The starting design is a nanobody that lies across a mostly helical face of its target, the UPF0346 protein J14TS2_06090 from an unclassified Bacillus.

Target sequence (possibly a single domain): MMEKSFYHFLMKFRQHTTSDEISQFANNAYQDHSFPKHSKNYQELSNYLELQVDYLPTVSLFDQVWELYVESENK

Starting design: EVQLVESGGGLVQPGGSLRLSCAASDYTSSIYRMGWYRQAPGKGREFVAAIYYDGGTAYADSVKGRFTISRDNSKNTVYLQMNSLRAEDTAVYYCAALLRDNLSPRYWGQGTQVTVSS

Co-folded model of the target and the binder:
């Protein structure tokens, strides 16, 4: 079912000069060498992003991108 | 279709205490984690505290030593004991539950207002 990891999906939103929240999240995740890049697991990602990093401005942003990821993997 | 019902919010003076409760029902898989989040006016929803299925806990740095999350013997209800409250703790507090399911996003309650008025 899930072929791409969440990180792989999120990297599609990287932009050099944008100020929108999703692109900022993607840029910060790209810079984060500890990001669990192979994960497809909501629980693991939620724990990591809420407890181990300081660049997620709101939990709602992660949930928003997660919904897009799941939709993209279901077509 | 998890149902989460928060209670215990209110108006309190700085230095005071409140205890929030969140009762979970209608879940079909085990709960992996229950927790509390808060959202102040004009800000994003931020993590406050969590309790895991095995009894482990986690806290945001801003509340460590002041807030305590706990769970009743049935494990259907979690509590957030909030002591030494400050104006900065003013927010809507939301309960959330993560099921033991790799794909399901967390479920949210409707929130309860906590106001710390100096």
């Amino acid at each position: 079912m899930m072929e791409k990891s969440f990180y792989h999906f999120l990297m599609k939103f990287r932009q050099h000069t944008t100020s929108d929240e999703i692109s900022q999240f993607a840029n910060n995740a790209y810079q984060d060498h500890s990001f669990p890049k192979h994960s497809k697991n909501y629980q693991e990602l939620s724990n990591y992003l809420e407890l181990q990093v300081d660049y997620l401005p709101t939990v709602s942003l992660f949930d928003q991108v997660w919904e897009l990821y799941v939709e993209s993997e279901n077509k | 279709e998890v149902q989460l019902v928060e209670s215990g919010g209110g108006l309190v003076q700085p230095g005071g205490s409140l205890r929030l409760s969140c009762a979970a029902s209608d879940y079909t898989s085990s709960i992996y984690r229950m927790g509390w989040y808060r959202q102040a006016p004009g800000k994003g929803r931020e993590f406050v505290a969590a309790i895991y299925y095995d009894g482990g806990t986690a806290y945001a740095d801003s509340v460590k030593g002041r807030f305590t999350i706990s769970r009743d013997n049935s494990k259907n209800t979690v509590y957030l004991q909030m002591n030494s409250l400050r104006a900065e703790d003013t927010a809507v507090y939301y309960c959330a539950a993560l099921l033991r399911d790799n794909l399901s996003p967390r479920y949210w309650g409707q929130g309860t207002q906590v106001t710390v008025s100096s």

All structures and binding outcomes here are computed predictions, not laboratory measurements. Residues are numbered sequentially along each chain, without an antibody numbering scheme.

The binder's CDR3 loop gathers around target Tyr42 and Gln43 and reaches Trp66, while CDR1 and CDR2 meet target Asn47. Binder Arg33 and Arg106 both pair with target Glu50, and framework residues cover target Leu51 and Val59. Each round makes substitutions in the parent sequence, meaning the best design so far.

## Round 1

Which direction does binding move with Tyr32→Phe + Pro105→Leu?

Prediction: Sharply downward. In the parent sequence, Tyr32 of CDR1 rests against target Gln43 and hydrogen-bonds to Asn47, while Pro105 of CDR3 sits on target Tyr42. The variant cannot be placed reliably on the target. Losing either the tyrosine hydroxyl or the stiff proline ring could be responsible, and neither substitution is kept.

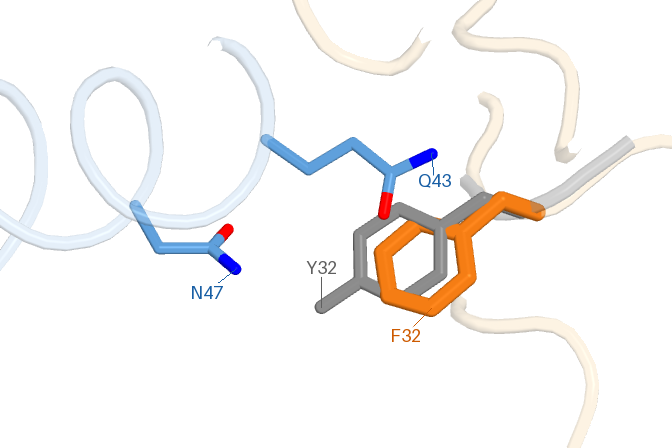
Tyr32→Phe is overlaid on the parent pose, with the old side chain gray, the new one orange, and target Gln43 and Asn47 blue. Here and below, any dashes link polar atoms that lie close in one sampled model; the text follows the consensus of the predictions, so the two can differ.

## Round 2

Is Asp101→Ser + Pro105→Glu expected to keep, gain or lose binding?

Prediction: Likely to lose much of it. Binder Asp101 only grazes target Gln43, whereas Pro105 lies against the target's Tyr42. No dependable binding geometry emerges, and the pair is dropped. A flexible, charged glutamate may be a poor partner for that aromatic ring, though the serine could contribute too.

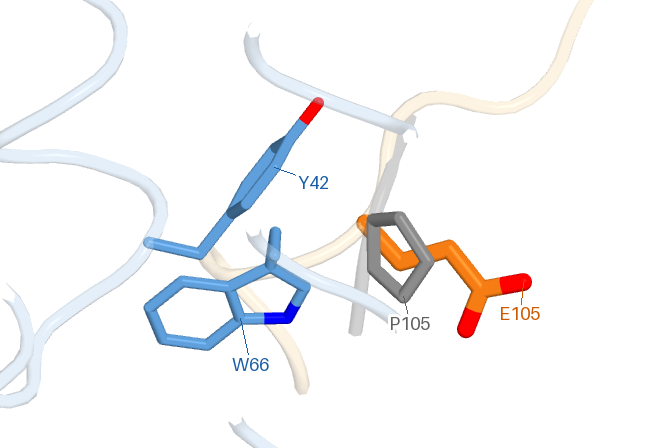
Pro105→Glu is overlaid on the parent pose beside target Tyr42 and Trp66.

## Round 3

Does Asn102→Phe + Ser104→Asp reduce the binder's hold on the target?

Prediction: Yes, greatly. In CDR3, Asn102 packs against and hydrogen-bonds to target Asn41, and its backbone bonds to that of target Tyr42. Binder Ser104 merely brushes Tyr42. The variant finds no convincing fit and is discarded. Phenylalanine lacks the amide's hydrogen-bonding groups, a plausible cause that cannot be separated from the added negative charge.

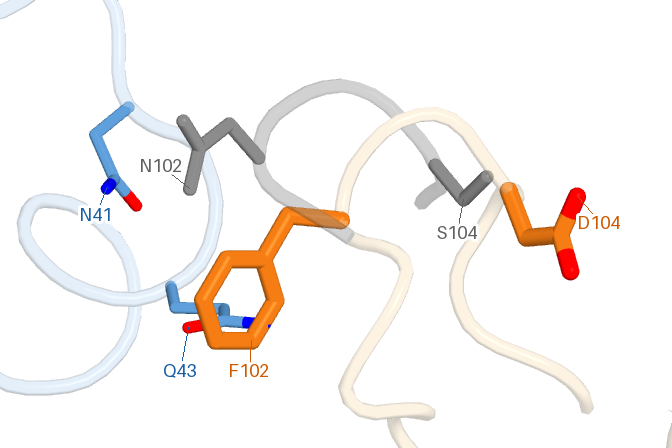
Asn102→Phe + Ser104→Asp is overlaid on the parent pose near target Asn41 and Gln43.

## Round 4

Which way does binding go with Asn102→Tyr alone?

Prediction: Steeply downward. This single substitution leaves the binder's placement uncertain, so asparagine stays. Tyrosine can form hydrogen bonds, which suggests that this ability is not enough. The loop probably needs a compact residue to engage target Asn41 while keeping its backbone close to target Tyr42.

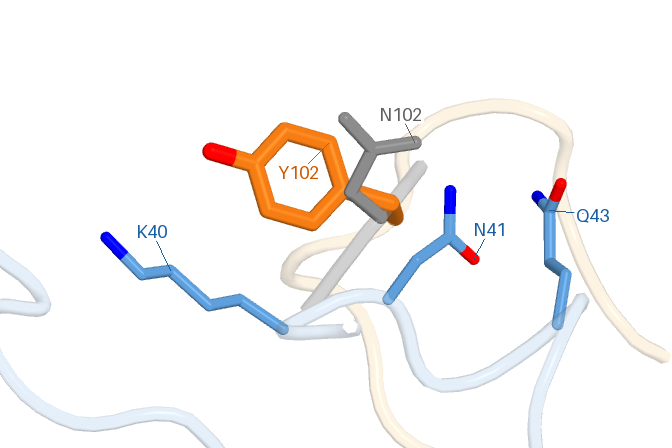
Asn102→Tyr is superimposed on the parent pose with target Lys40, Asn41 and Gln43.

## Round 5

Should the Arg106→Ala variant keep, gain or lose binding?

Prediction: Likely to lose heavily. Arg106 of CDR3 forms salt bridges with target Glu50 and Asp63, hydrogen-bonds to Tyr42 and Ser46, and leans on Tyr42. Alanine has neither the reach nor the charge to tie these residues together, which probably explains why no reliable complex is modelled. The arginine is retained.

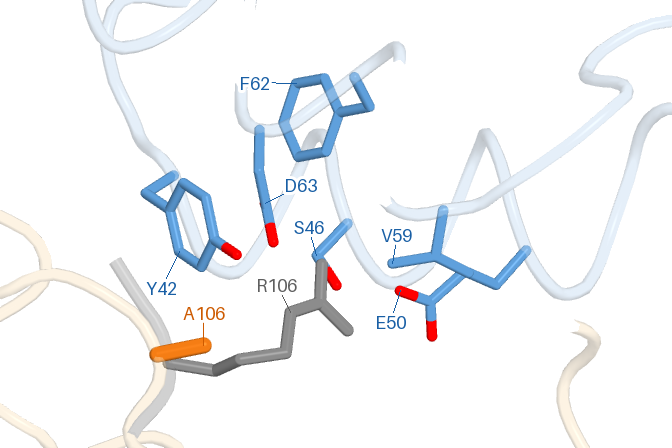
Arg106→Ala is overlaid on the parent pose among target Tyr42, Ser46, Glu50 and Asp63.

## Round 6

Does Pro105→Arg loosen the binder's hold?

Prediction: Yes, severely. The proline that rests on target Tyr42 is now replaced on its own, and the variant has no clear position on the target. Together with the leucine and glutamate variants, this suggests that proline's compact ring or its restraint on the backbone matters. The parent sequence stands.

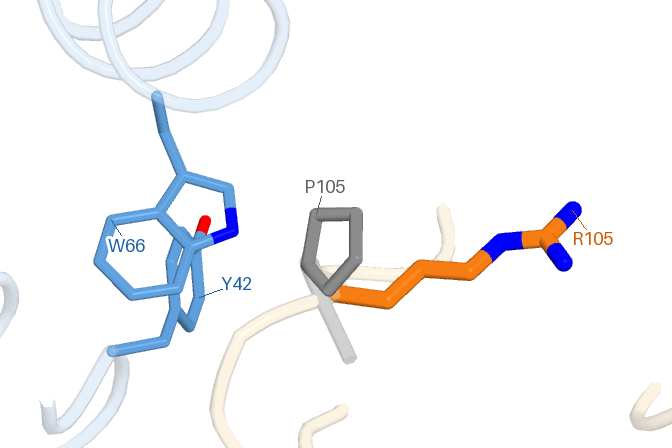
Pro105→Arg is superimposed on the parent pose near target Tyr42 and Trp66.

## Round 7

Where does Leu98→Ile + Arg106→Glu take binding?

Prediction: Far downward. Leu98 of CDR3 lies against target Tyr42 and Gln43, and isoleucine changes its branching. Glutamate at binder position 106 would face target Glu50 and Asp63, turning attraction into repulsion. That seems the likelier reason no trustworthy fit appears, but isoleucine is not tested alone. Both are dropped.

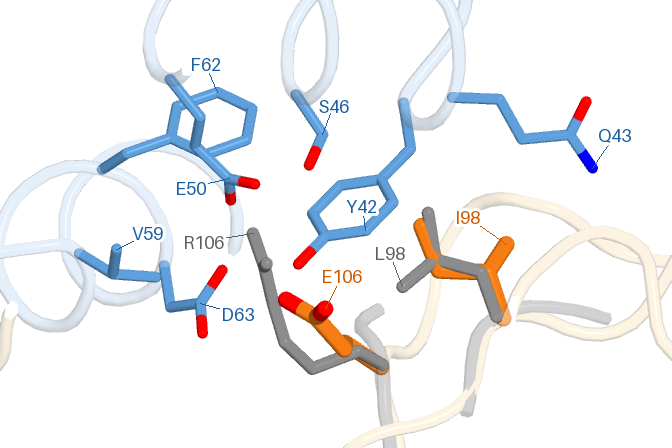
Leu98→Ile + Arg106→Glu is overlaid on the parent pose with target Tyr42, Gln43, Glu50 and Asp63.

## Round 8

Would Arg33→His + Leu99→Phe keep, gain or lose binding?

Prediction: Likely to lose a great deal. Arg33 of CDR1 hydrogen-bonds to target Ser46 and Asn47 and forms a salt bridge with Glu50. Leu99 of CDR3 bonds to target Gln43 through the backbone. The variant docks without confidence and is set aside. Shorter, mostly neutral histidine probably cannot supply the salt bridge, though phenylalanine's bulk may also matter.

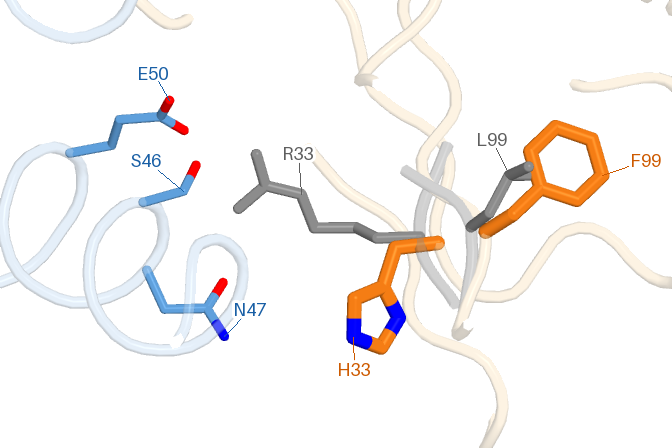
Arg33→His + Leu99→Phe is overlaid on the parent pose beside target Ser46, Asn47 and Glu50.

## Round 9

Does Leu98→Gln reduce the hold on the target?

Prediction: No, the hold becomes firmer. Glutamine keeps leucine's packing against target Tyr42 and adds hydrogen bonds to Gln43 and Ser46. Elsewhere, binder Arg33 and Arg106 give up their bonds to target Ser46, and framework Arg45 settles against target Val59.

An amide of roughly leucine's size appears to suit this partly polar patch, since it can both fill the space and bond with its neighbours. Gln98 joins the parent sequence.

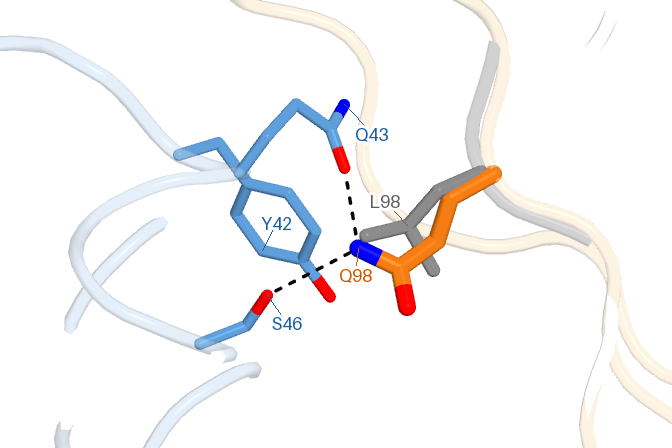
Leu98→Gln is shown with target Tyr42, Gln43 and Ser46.

## Round 10

Which direction does binding move with Arg33→Lys?

Prediction: Sharply downward. Binder Arg33 bonds to target Asn47 and pairs with Glu50, but with lysine the complex becomes uncertain. Positive charge alone seems insufficient, perhaps because arginine's longer reach and broad guanidinium group serve both partners at once. Arg33 stays.

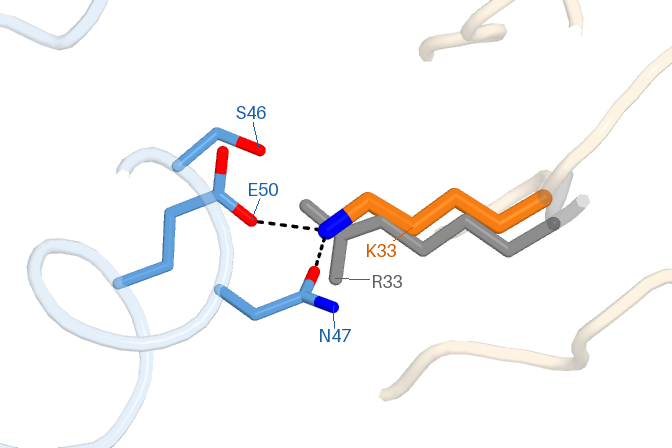
Arg33→Lys is shown with target Ser46, Asn47 and Glu50.

## Round 11

Is Leu103→Ile + Ser104→Tyr expected to keep, gain or lose binding?

Prediction: Likely to lose much of it. Leu103 of CDR3 nestles against target Met2 and Trp66, with a backbone hydrogen bond to the latter. Binder Ser104 hardly reaches target Tyr42 and Gln43. No dependable arrangement is found, and the pair is discarded. A large tyrosine might crowd the loop, but isoleucine's part is unresolved.

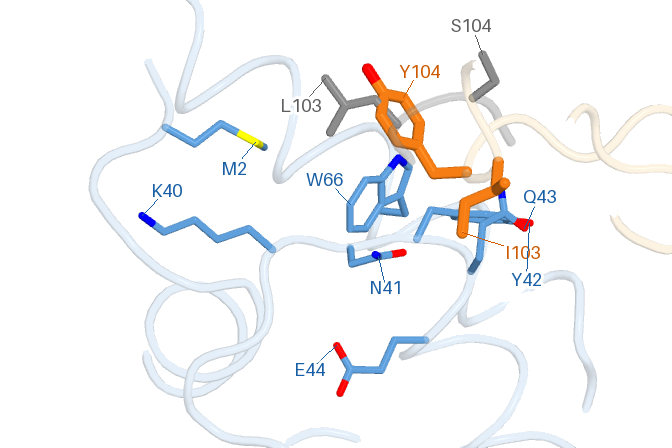
Leu103→Ile + Ser104→Tyr is overlaid on the parent pose near target Met2, Tyr42, Gln43 and Trp66.

## Round 12

Does Tyr52→Phe + Leu103→Val weaken the binder's hold?

Prediction: No, the hold strengthens. In CDR2, Phe52 still lies against target Asn47, without tyrosine's hydrogen bond. Binder Val103 keeps the backbone bond to target Trp66 and trades packing on Met2 and Trp66 for contact with Val70. Binder Arg106 also regains its bond to target Ser46.

The smaller valine may let CDR3 seat more comfortably, but neither substitution can be credited alone. Both enter the parent sequence.

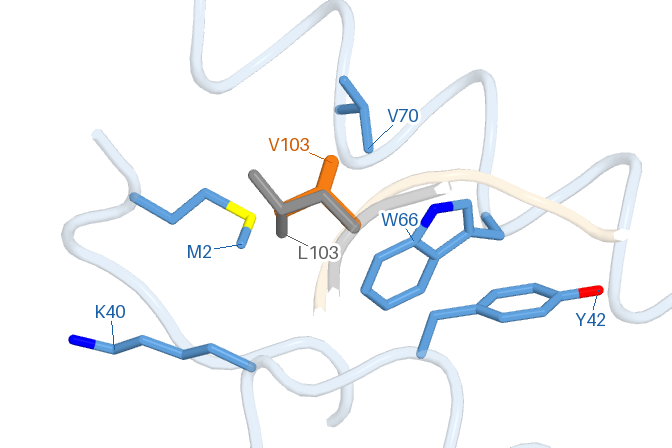
Leu103→Val is shown with target Met2, Trp66 and Val70.

## Round 13

Which way does binding go with Phe52→Tyr + Arg106→Asp?

Prediction: Far downward. Binder Phe52 rests on target Asn47, and Arg106 bridges the target's Glu50 and Asp63. The variant has no reliable placement and is dropped. Earlier parent sequences accommodate Tyr52, so suspicion falls mainly on aspartate, which would bring a negative charge toward two acids.

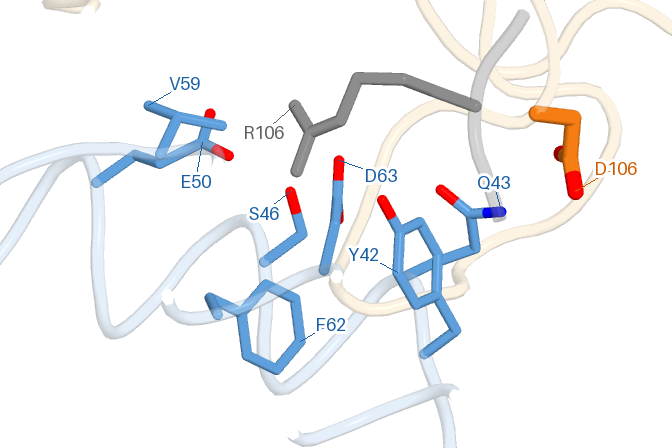
Arg106→Asp is overlaid on the parent pose among target Tyr42, Ser46, Glu50 and Asp63.

## Round 14

Should Arg33→His by itself keep, gain or lose binding?

Prediction: Likely to lose heavily. Without arginine's links to target Asn47 and Glu50, no convincing complex is modelled. Histidine is thus damaging even with binder Leu99 intact, consistent with a need for both arginine's charge and its shape. The parent sequence is unchanged.

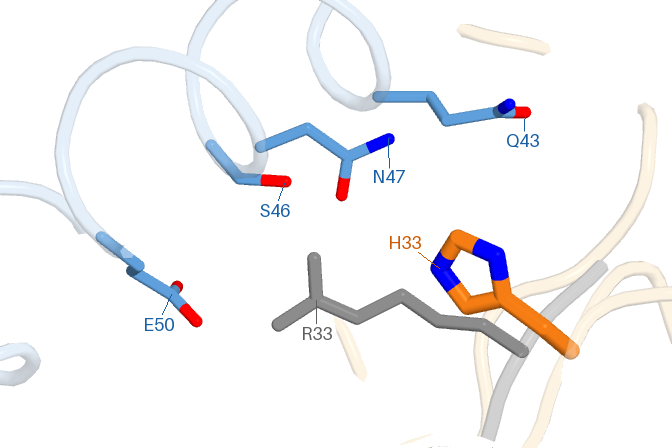
Arg33→His is shown with target Gln43, Ser46, Asn47 and Glu50.

## Round 15

Does Arg106→Met reduce the hold on the target?

Prediction: Yes, greatly. Methionine is long and flexible, but it cannot reproduce arginine's salt bridges to target Glu50 and Asp63 or donate side-chain hydrogen bonds to Tyr42 and Ser46. The binding geometry becomes uncertain, suggesting that filling the space is not enough. Arg106 remains.

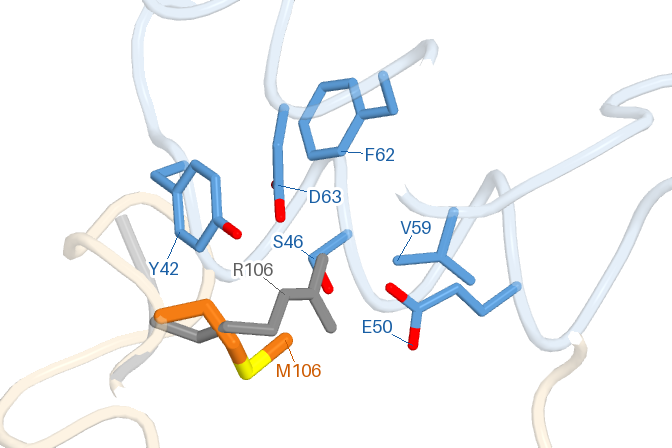
Arg106→Met is superimposed on the parent pose with target Tyr42, Ser46, Glu50 and Asp63.

## Round 16

Where does Phe52→Met take binding?

Prediction: Steeply downward. Phenylalanine presses against target Asn47, whereas methionine only skims it. Binder Gln98 gains packing on target Gln43, but Arg45 loses its backbone bond to target Thr58, and Val103 loses its packing on target Val70. A flat, rigid ring may help seat the whole binder, and Phe52 is retained.

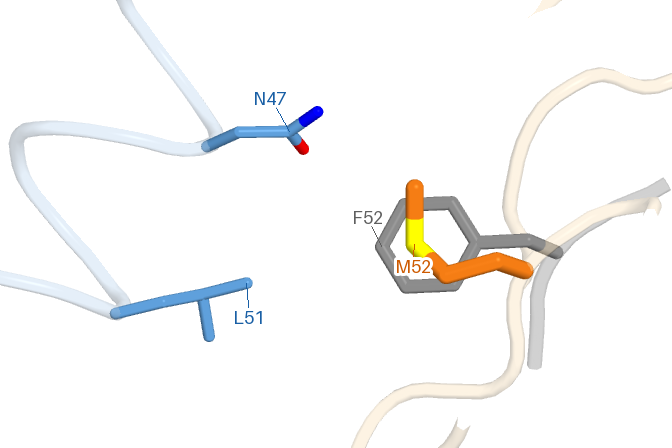
Phe52→Met is shown with target Asn47 and Leu51.

## What does this target want from a binder?

The best design carries Tyr52→Phe + Leu98→Gln + Leu103→Val. It is predicted to bind far better than the starting design, with a confidently modelled interface.

Final design: EVQLVESGGGLVQPGGSLRLSCAASDYTSSIYRMGWYRQAPGKGREFVAAIFYDGGTAYADSVKGRFTISRDNSKNTVYLQMNSLRAEDTAVYYCAAQLRDNVSPRYWGQGTQVTVSS

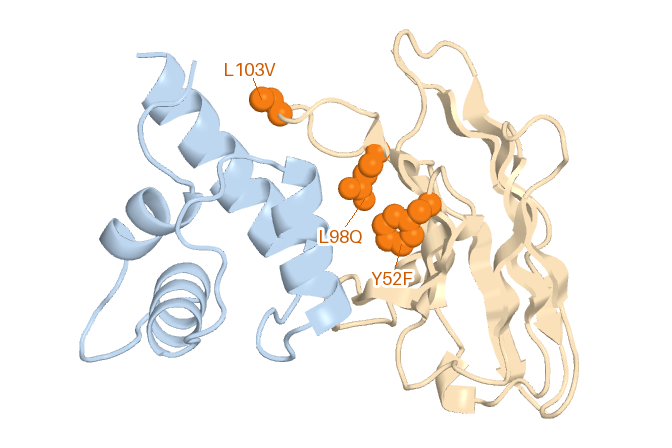
The whole complex shows the target in pale blue and the binder in pale orange, with the substituted side chains as orange spheres.

The predictions favor arginine at binder positions 33 and 106, facing target Glu50 and, for Arg106, Asp63. Around target Asn41 to Ser46, they favor a hydrogen-bonding glutamine at binder position 98, a compact asparagine at 102 and proline at 105. They also favor an aromatic ring at 52 against target Asn47 and a small hydrophobic residue at 103 near target Val70, although Phe52 and Val103 show their benefit only as a pair. Framework Tyr37, Arg45, Phe47 and Trp108 complete the modelled interface around target Glu50, Leu51, Thr58 and Val59, but are never varied.

The predictions argue against replacing either key arginine (even with lysine at 33), putting an aromatic ring at 102, giving up Pro105, or exchanging the ring at 52 for methionine.